# Mutating a minibinder against the toxin HicA

An arginine on a strand of the toxin HicA, from the Parcubacteria group, gave this binding site a residue with two characters: a positively charged tip and a long stem that nonpolar side chains could rest against. The binder facing it was an 81-residue miniprotein.

Target sequence: MPKQKPLSGKEVIKIFESHGFQIKRSVGSHVRLTLFQDGNSYHITIPLHDELKKGTLHSIIKDFELSFGKEETNKWFFN

Starting binder sequence: QVYDFREPTEEEKEQVKKVLERNGYDPEADSEEDIYAMARYGAVFMKETGKTFDTVTAKELIDAMMDYAALEEEYRKKYGQ

Computed backbone of the complex, before any changes:
């Protein structure tokens, strides 16, 4: 089974930014990113943790996969 | 259209931590400010949706925090002018 990379919130934000998301705002240590495409907005919230817990990262990975597909997800989030 | 942004109780903040834990998050990685915001805005979300601390998810509390904090700022800007 492929294993998730250990990633920080900042590293995950960079991955999403490289795929067209832009930082919209922050509340506490949480950052909302938005992708605006064809009149629709898509958003995700990333906690600025030094190492994201498995459950937190799993949820983020699922959202990324819905947007960009399994192959791209494997490249960025799995070893 | 008018939301009650009341101060969360200590019990509500503890319940937020429990929701985070059961969803695989680490509440110790979040600041007290984060827990406060999740509780404050999560209460509004739960009242509007009929959800409770037993049925709400961590993702929903986090999304509620981001959505209602923005809404509160928008209302404050409108009335502060």
């Amino acid at each position: 089974m492929p294993k998730q990379k250990p990633l920080s919130g900042k590293e995950v934000i960079k991955i999403f930014e490289s795929h067209g998301f832009q930082i919209k705002r922050s509340v506490g240590s949480h950052v909302r990113l938005t992708l605006f495409q064809d009149g629709n907005s898509y958003h995700i919230t990333i906690p600025l943790h030094d190492e994201l817990k498995k459950g937190t990262l799993h949820s983020i990975i699922k959202d990324f996969e819905l947007s960009f597909g399994k192959e791209e997800t494997n490249k960025w989030f799995f070893n | 259209q008018v939301y009650d942004f009341r101060e969360p109780t200590e019990e509500e903040k503890e319940q937020v931590k429990k929701v985070l834990e059961r969803n695989g998050y680490d509440p110790e990685a979040d600041s007290e400010e984060d827990i406060y915001a999740m509780a404050r805005y999560g209460a509004v979300f739960m009242k509007e949706t009929g959800k409770t601390f037993d049925t709400v998810t961590a993702k929903e509390l986090i999304d509620a925090m981001m959505d209602y904090a923005a809404l509160e700022e928008e209302y404050r800007k409108k009335y502060g002018q």

All structures and binding effects here were computed rather than measured, and may be mistaken.

That arginine, target Arg32, met Asp63, Met66 and Asp67 on the binder's third helix, while a binder loop and the second helix covered neighboring surface. Each variant was made from the running best and compared with it. Below, residues belong to the binder unless assigned to the target.

## Variant 1

Asp26 to Asn, Lys59 to Glu and Met66 to Trp made predicted binding much weaker. Asp26 had touched target Lys53, Lys59 had formed a salt bridge with target Asp63, and Met66 had nestled among target Ser26, Val27, His30, Arg32 and Thr45. No reliable pose emerged, so explanations were only inferences: Glu59 may have repelled the target's aspartate, and tryptophan may have been too bulky.

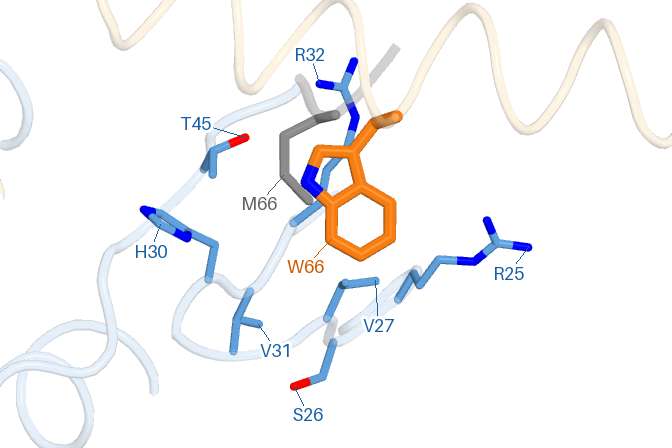
Met66 to Trp near target Val27, His30 and Arg32, with the old side chain gray, the new one orange and target residues blue. Throughout, dashed lines are the polar contacts of just the one model drawn; some don't hold up in repeat predictions, and the text doesn't count them.

## Variant 2

With Asp26 to Tyr and Asp30 to Tyr, computed binding fell steeply. These loop aspartates had respectively touched target Lys53 and hydrogen bonded to target His49. The variant could not be placed with confidence; large neutral rings perhaps suited this basic, polar patch less than small acids did.

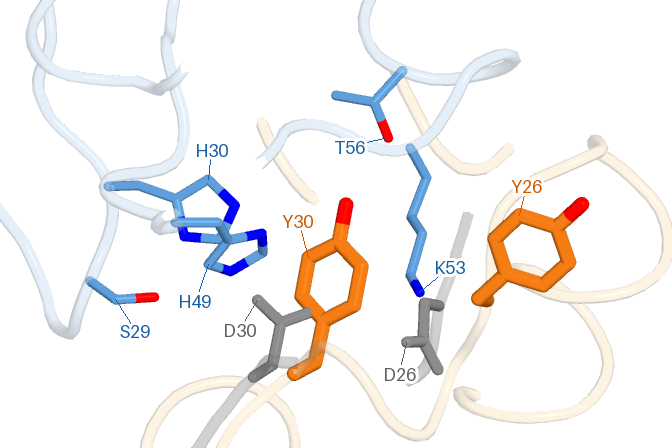
Asp30 to Tyr and Asp26 to Tyr, with target His49 and Lys53.

## Variant 3

The calculation strongly disfavored Lys59 to Arg, Ala69 to Leu and Ala70 to Lys. The alanines had sat against target Val27 and Arg25, and the new pose was uncertain. Arginine preserved the charge facing target Asp63, but leucine may have crowded the interface, and Lys70 potentially brought like charges together at target Arg25.

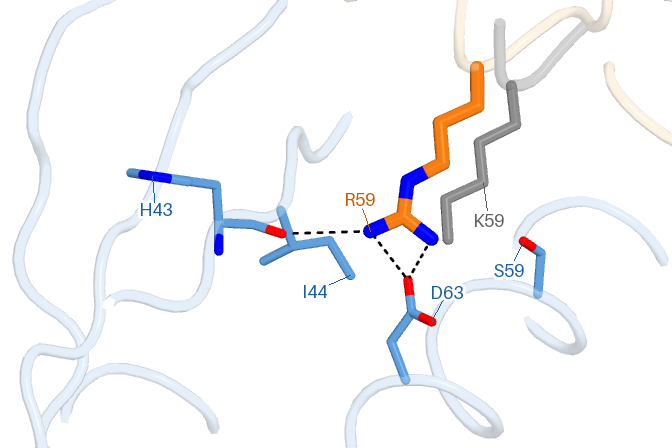
Lys59 to Arg, with target His43, Ser59 and Asp63.

## Variant 4

Asp34 to Glu, Met38 to Ser and Asp67 to Ser came out far behind in the prediction. On the second helix, Asp34 had hydrogen bonded to the backbone and side chain of target Ser29, while Met38 had only grazed target His30. No dependable complex formed. Glutamate's extra carbon may have misaligned those bonds, and serine could not replace Asp67's salt bridge to target Arg32.

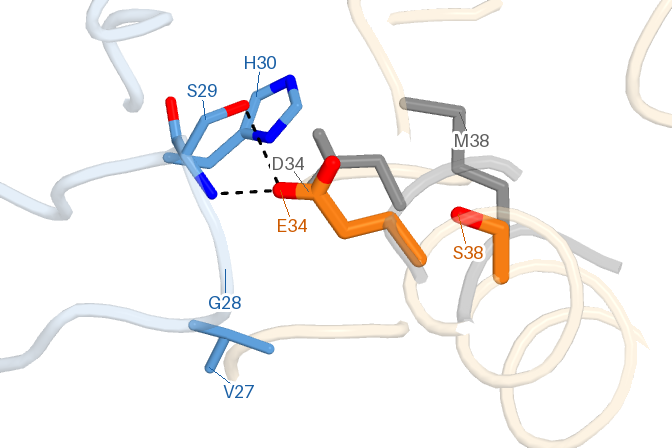
Asp34 to Glu and Met38 to Ser, with target Ser29 and His30.

## Variant 5

The modelled interaction became much weaker with Asp26 to Val, Asp34 to Tyr and Lys59 to Tyr. These removed the charges facing target Lys53, Ser29 and Asp63, and left the pose unresolved. Tyrosine can hydrogen bond, but probably not within the short reach of Asp34.

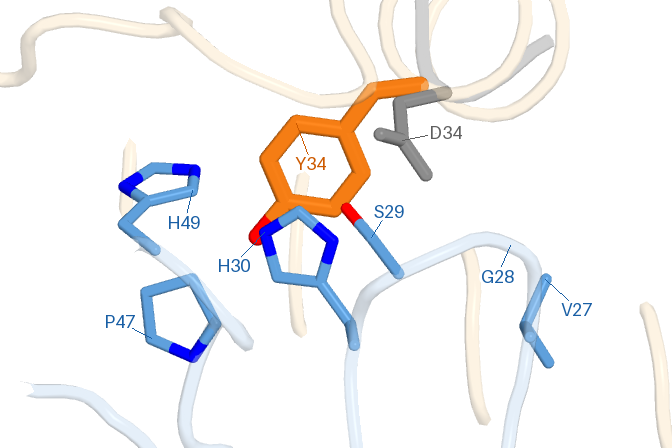
Asp34 to Tyr, laid onto the earlier design's pose, with target Ser29, His30 and His49.

## Variant 6

Asp34 to Leu with Met66 to Glu sent computed binding sharply down. Leucine's side chain could not hydrogen bond to target Ser29, and glutamate put a charge where methionine had lain against target Val27 and His30. Burying a charge is usually costly, though no trustworthy pose confirmed this. The starting design remained the running best.

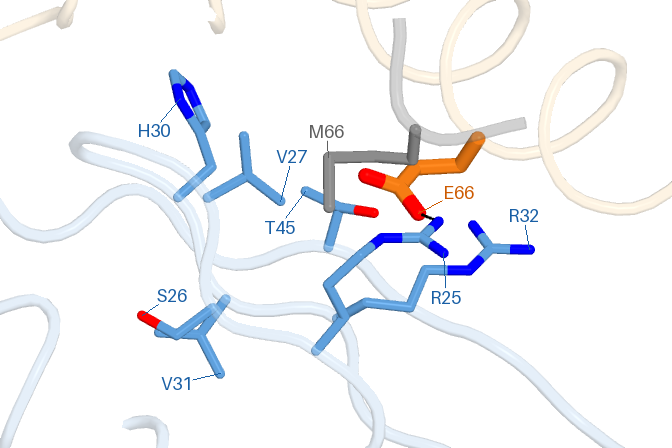
Met66 to Glu, with target Val27, His30 and Arg32.

## Variant 7

Asp63 to Glu and Ala70 to Pro made predicted binding stronger. Glu63 kept the salt bridge to target Arg32 and added a hydrogen bond to target Thr45, plausibly through its longer reach. Pro70 rested on target Arg25 as alanine had, although Met66's backbone hydrogen bond to that arginine disappeared. Neither mutation was tested alone, and both were carried forward.

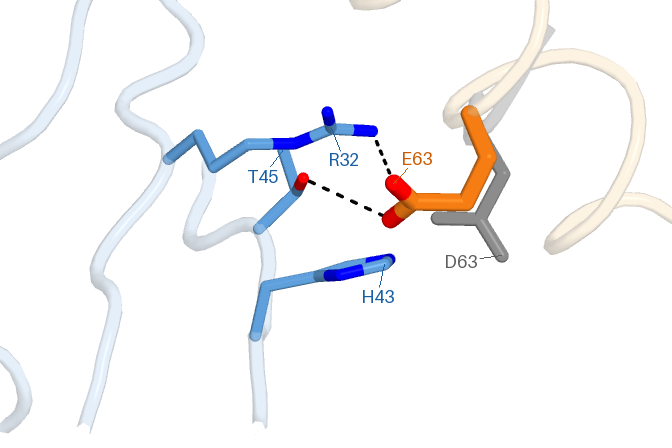
Asp63 to Glu, with target Arg32, His43 and Thr45.

## Variant 8

Glu63 to Leu, Met66 to Phe and Asp67 to Val were heavily disfavored by the calculation. The acids that had paired with target Arg32 became nonpolar, and the methionine between them became a rigid ring. No convincing pose was found, possibly because the arginine's charge was left without a partner.

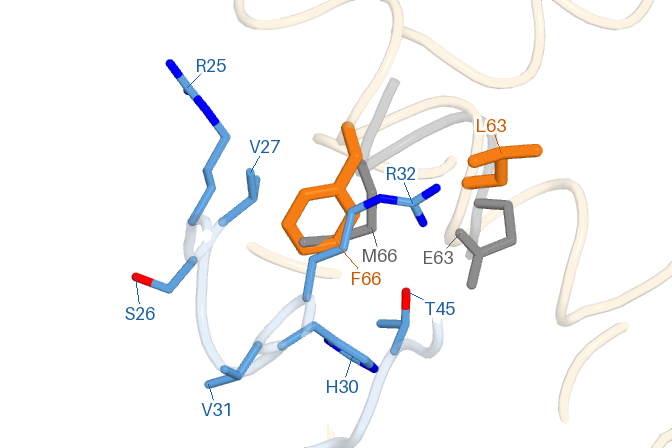
Met66 to Phe and Glu63 to Leu, with target His30, Arg32 and Thr45.

## Variant 9

Predicted binding was far weaker after Asp30 to Asn, Glu63 to His and Pro70 to Leu. The acids facing target His49 and Arg32 were gone, and a larger residue faced target Arg25. With the pose in doubt, one possible reading was that polarity alone could not substitute for negative charge.

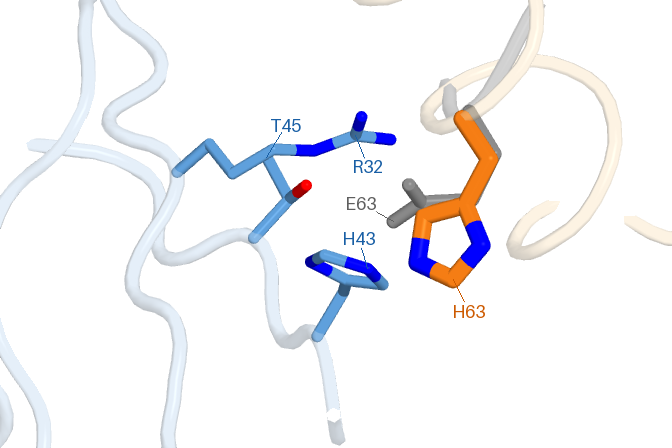
Glu63 to His, with target Arg32, His43 and Thr45.

## Variant 10

Gly24 to Asn, Lys59 to Asn and Met66 to Phe greatly weakened the modelled interaction. Gly24 had bonded backbone to backbone with target Gly55, a close approach that a side chain might obstruct. Asn59 lacked the charge to pair with target Asp63, and phenylalanine may have fitted methionine's niche poorly. The model settled on no clear arrangement.

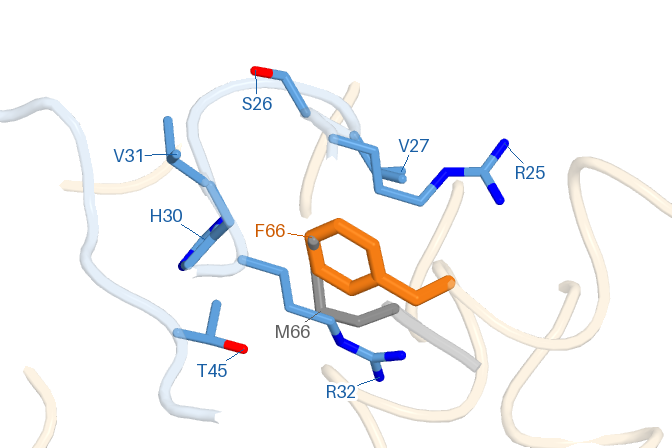
Met66 to Phe, with target Val27, His30 and Arg32.

## Variant 11

Met65 to Phe and Asp67 to Asn finished far behind the running best in the prediction. Met65 had covered target Val27 and His30, where a stiff ring may have adapted less well. Asparagine kept aspartate's size but not its charge attraction to target Arg32. The new contacts could not be determined.

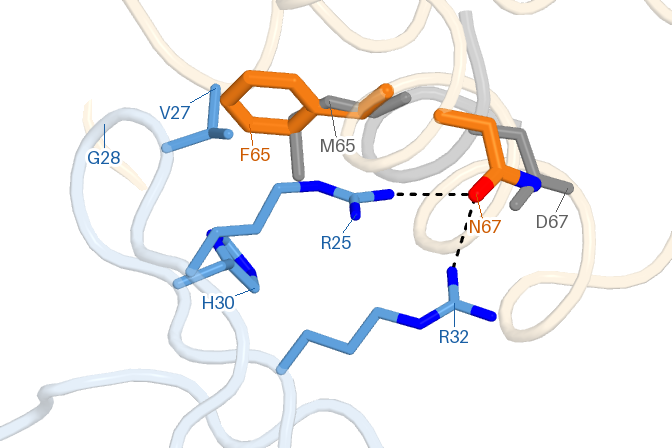
Met65 to Phe and Asp67 to Asn, with target Val27, His30 and Arg32.

## Variant 12

Computed binding dropped a long way with Tyr25 to Ala, Asp30 to Glu and Met66 to Glu. These removed the ring lying on target Thr56, lengthened the acid bonded to target His49, and again charged a central packing position. Any of them might explain why no credible pose remained.

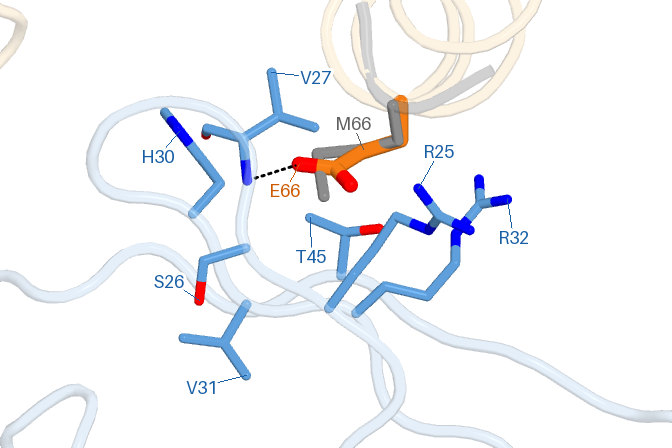
Met66 to Glu, with target Ser26, Val27 and Thr45.

## Variant 13

Asp34 to His and Met65 to Asn gave much weaker predicted binding. Both original residues had touched target His30. The complex was too uncertain to read, but histidine may have disrupted the hydrogen bonding to target Ser29, while short, polar asparagine probably covered target Val27 poorly.

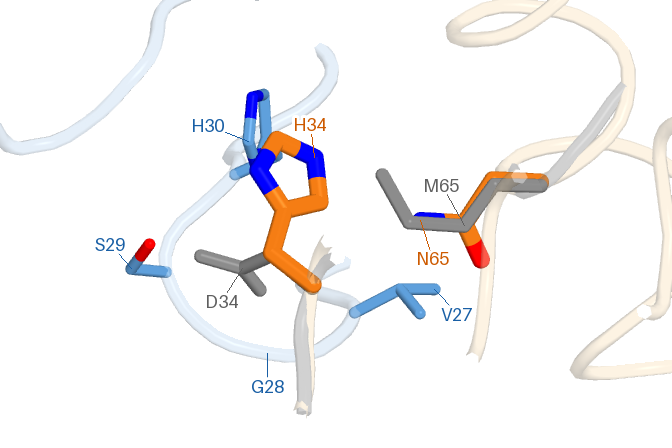
Asp34 to His and Met65 to Asn, laid onto the earlier design's pose, with target Val27, Ser29 and His30.

## Variant 14

Tyr25 to Phe and Glu33 to Ser left computed binding essentially unchanged. Phe25 still lay on target Thr56, and its backbone hydrogen bonded to target Lys53, suggesting that the tyrosine hydroxyl was dispensable. Position 33 had no lasting target contact before or after. Neither mutation was kept.

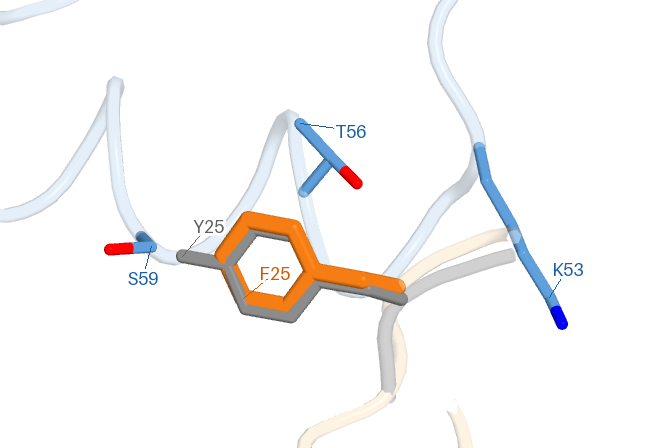
Tyr25 to Phe, with target Lys53, Thr56 and Ser59.

## Variant 15

The calculation disfavored Ala29 to Glu with Ile62 to Phe. Glu29 replaced alanine's backbone hydrogen bond to target His49 with one from its side chain. Phe62 kept isoleucine's contact with target Thr45 and also reached target His30. Gly24 and Lys59 gained hydrogen bonds, while Met66 traded target Ser26 for target Arg25. These contacts did not explain the decline, a reminder that added contacts need not improve a design.

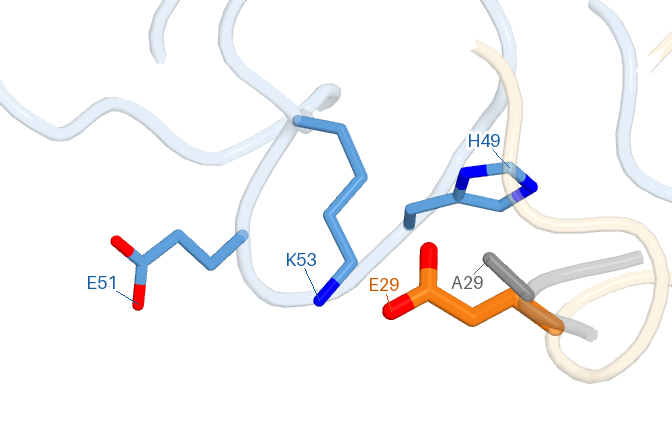
Ala29 to Glu, with target His49, Glu51 and Lys53.

## Variant 16

With Asn23 to Asp, Ala29 to Ser and Ser31 to Pro, the modelled interaction got stronger. Pro31 leaned on target Ser29, whereas Ser31 had made no persistent contact. The binder's Ser29 stayed against target His49 without alanine's backbone bond, and position 23 remained unengaged.

Nearby, Gly24 gained a backbone hydrogen bond with target Thr56. Asp34 reached target Gly28 and exchanged its bond to the side chain of target Ser29 for one to target His30. Proline may have stiffened the loop in a useful shape, although its effect was not isolated. All three mutations joined the running best.

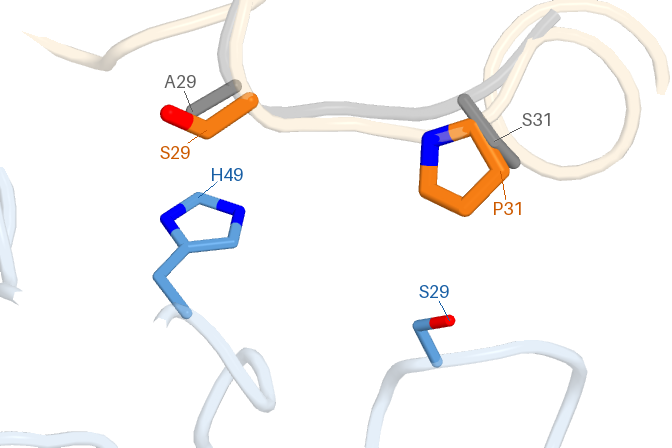
Ala29 to Ser and Ser31 to Pro, with target Ser29 and His49.

## Variant 17

Tyr25 to His, Asp30 to Arg and Pro31 to Leu drove computed binding far down. His25 hydrogen bonded to target Thr56, but Arg30 lost aspartate's hold on target His49, and Leu31 only brushed target Ser29. The binder's Ser29 also left target His49, and Gly24 lost its bond to target Thr56. Reversing a charge and removing proline may together have loosened the loop.

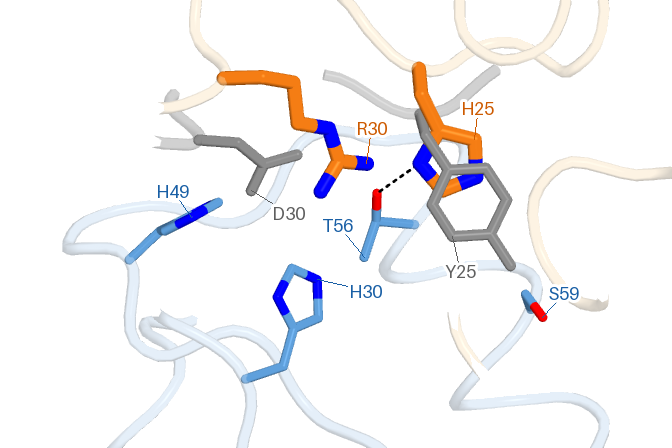
Tyr25 to His and Asp30 to Arg, with target His49, Thr56 and Ser59.

## Variant 18

Tyr25 to Phe and Glu33 to His came out ahead in the prediction. Phe25 stayed on target Thr56 but gave up tyrosine's hydrogen bond to target Ser59. His33 lightly touched target Gly28, whereas glutamate had lacked a steady partner. These contacts offered little explanation. Since Phe25 had brought no gain alongside Ser33 in variant 14, histidine or the since-altered loop may have mattered. Both mutations were kept.

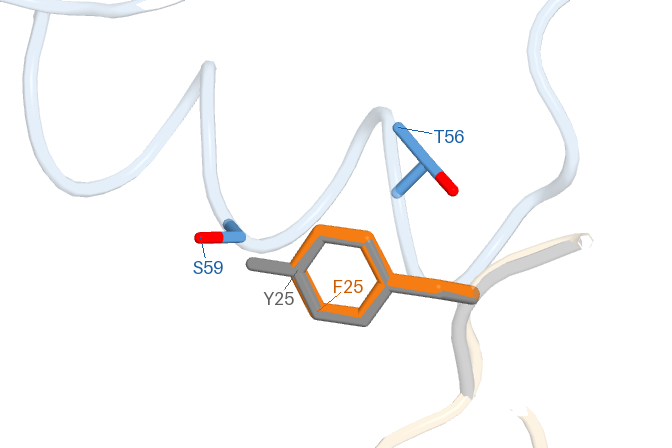
Tyr25 to Phe, with target Thr56 and Ser59.

## The final design and what HicA asked of a binder

Variant 18 was the best overall, with far stronger predicted binding than the start and a confidently modelled interface. It carried Asn23 to Asp, Tyr25 to Phe, Ala29 to Ser, Ser31 to Pro, Glu33 to His, Asp63 to Glu and Ala70 to Pro.

Final binder sequence: QVYDFREPTEEEKEQVKKVLERDGFDPESDPEHDIYAMARYGAVFMKETGKTFDTVTAKELIEAMMDYAPLEEEYRKKYGQ

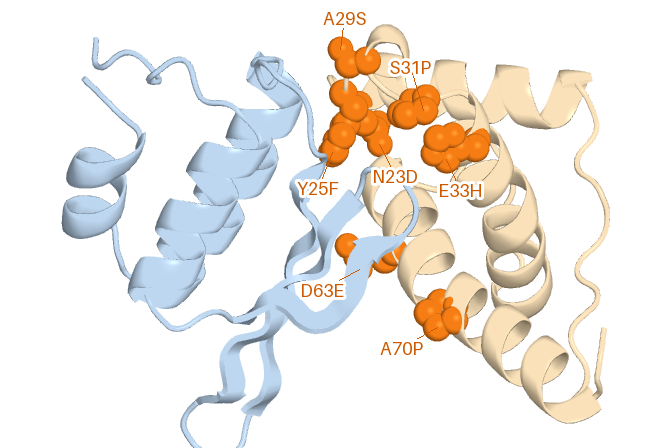
The whole final complex, with the target pale blue, the binder pale orange and side chains that differ from the start as orange spheres.

On the third helix, the predictions favored a nonpolar patch edged with complementary charges. Flexible Met65 and Met66 covered target Val27 and His30, supported by Ile62, Ala69 and Pro70. Glu63 and Asp67 paired with target Arg32, and Lys59 with target Asp63.

In the loop and second helix, they favored short acids at 26, 30 and 34, facing target Lys53, His49 and Ser29 respectively. Gly24 and an aromatic ring at 25 met target Thr56, and Pro31 met target Ser29.

Because mutations always came in groups, preferences at single positions remained inferences. Taken together, the predictions favored avoiding rings or charge at 66, replacements for Met65, Lys59 or the short acids, and any loss of negative charge around target Arg32.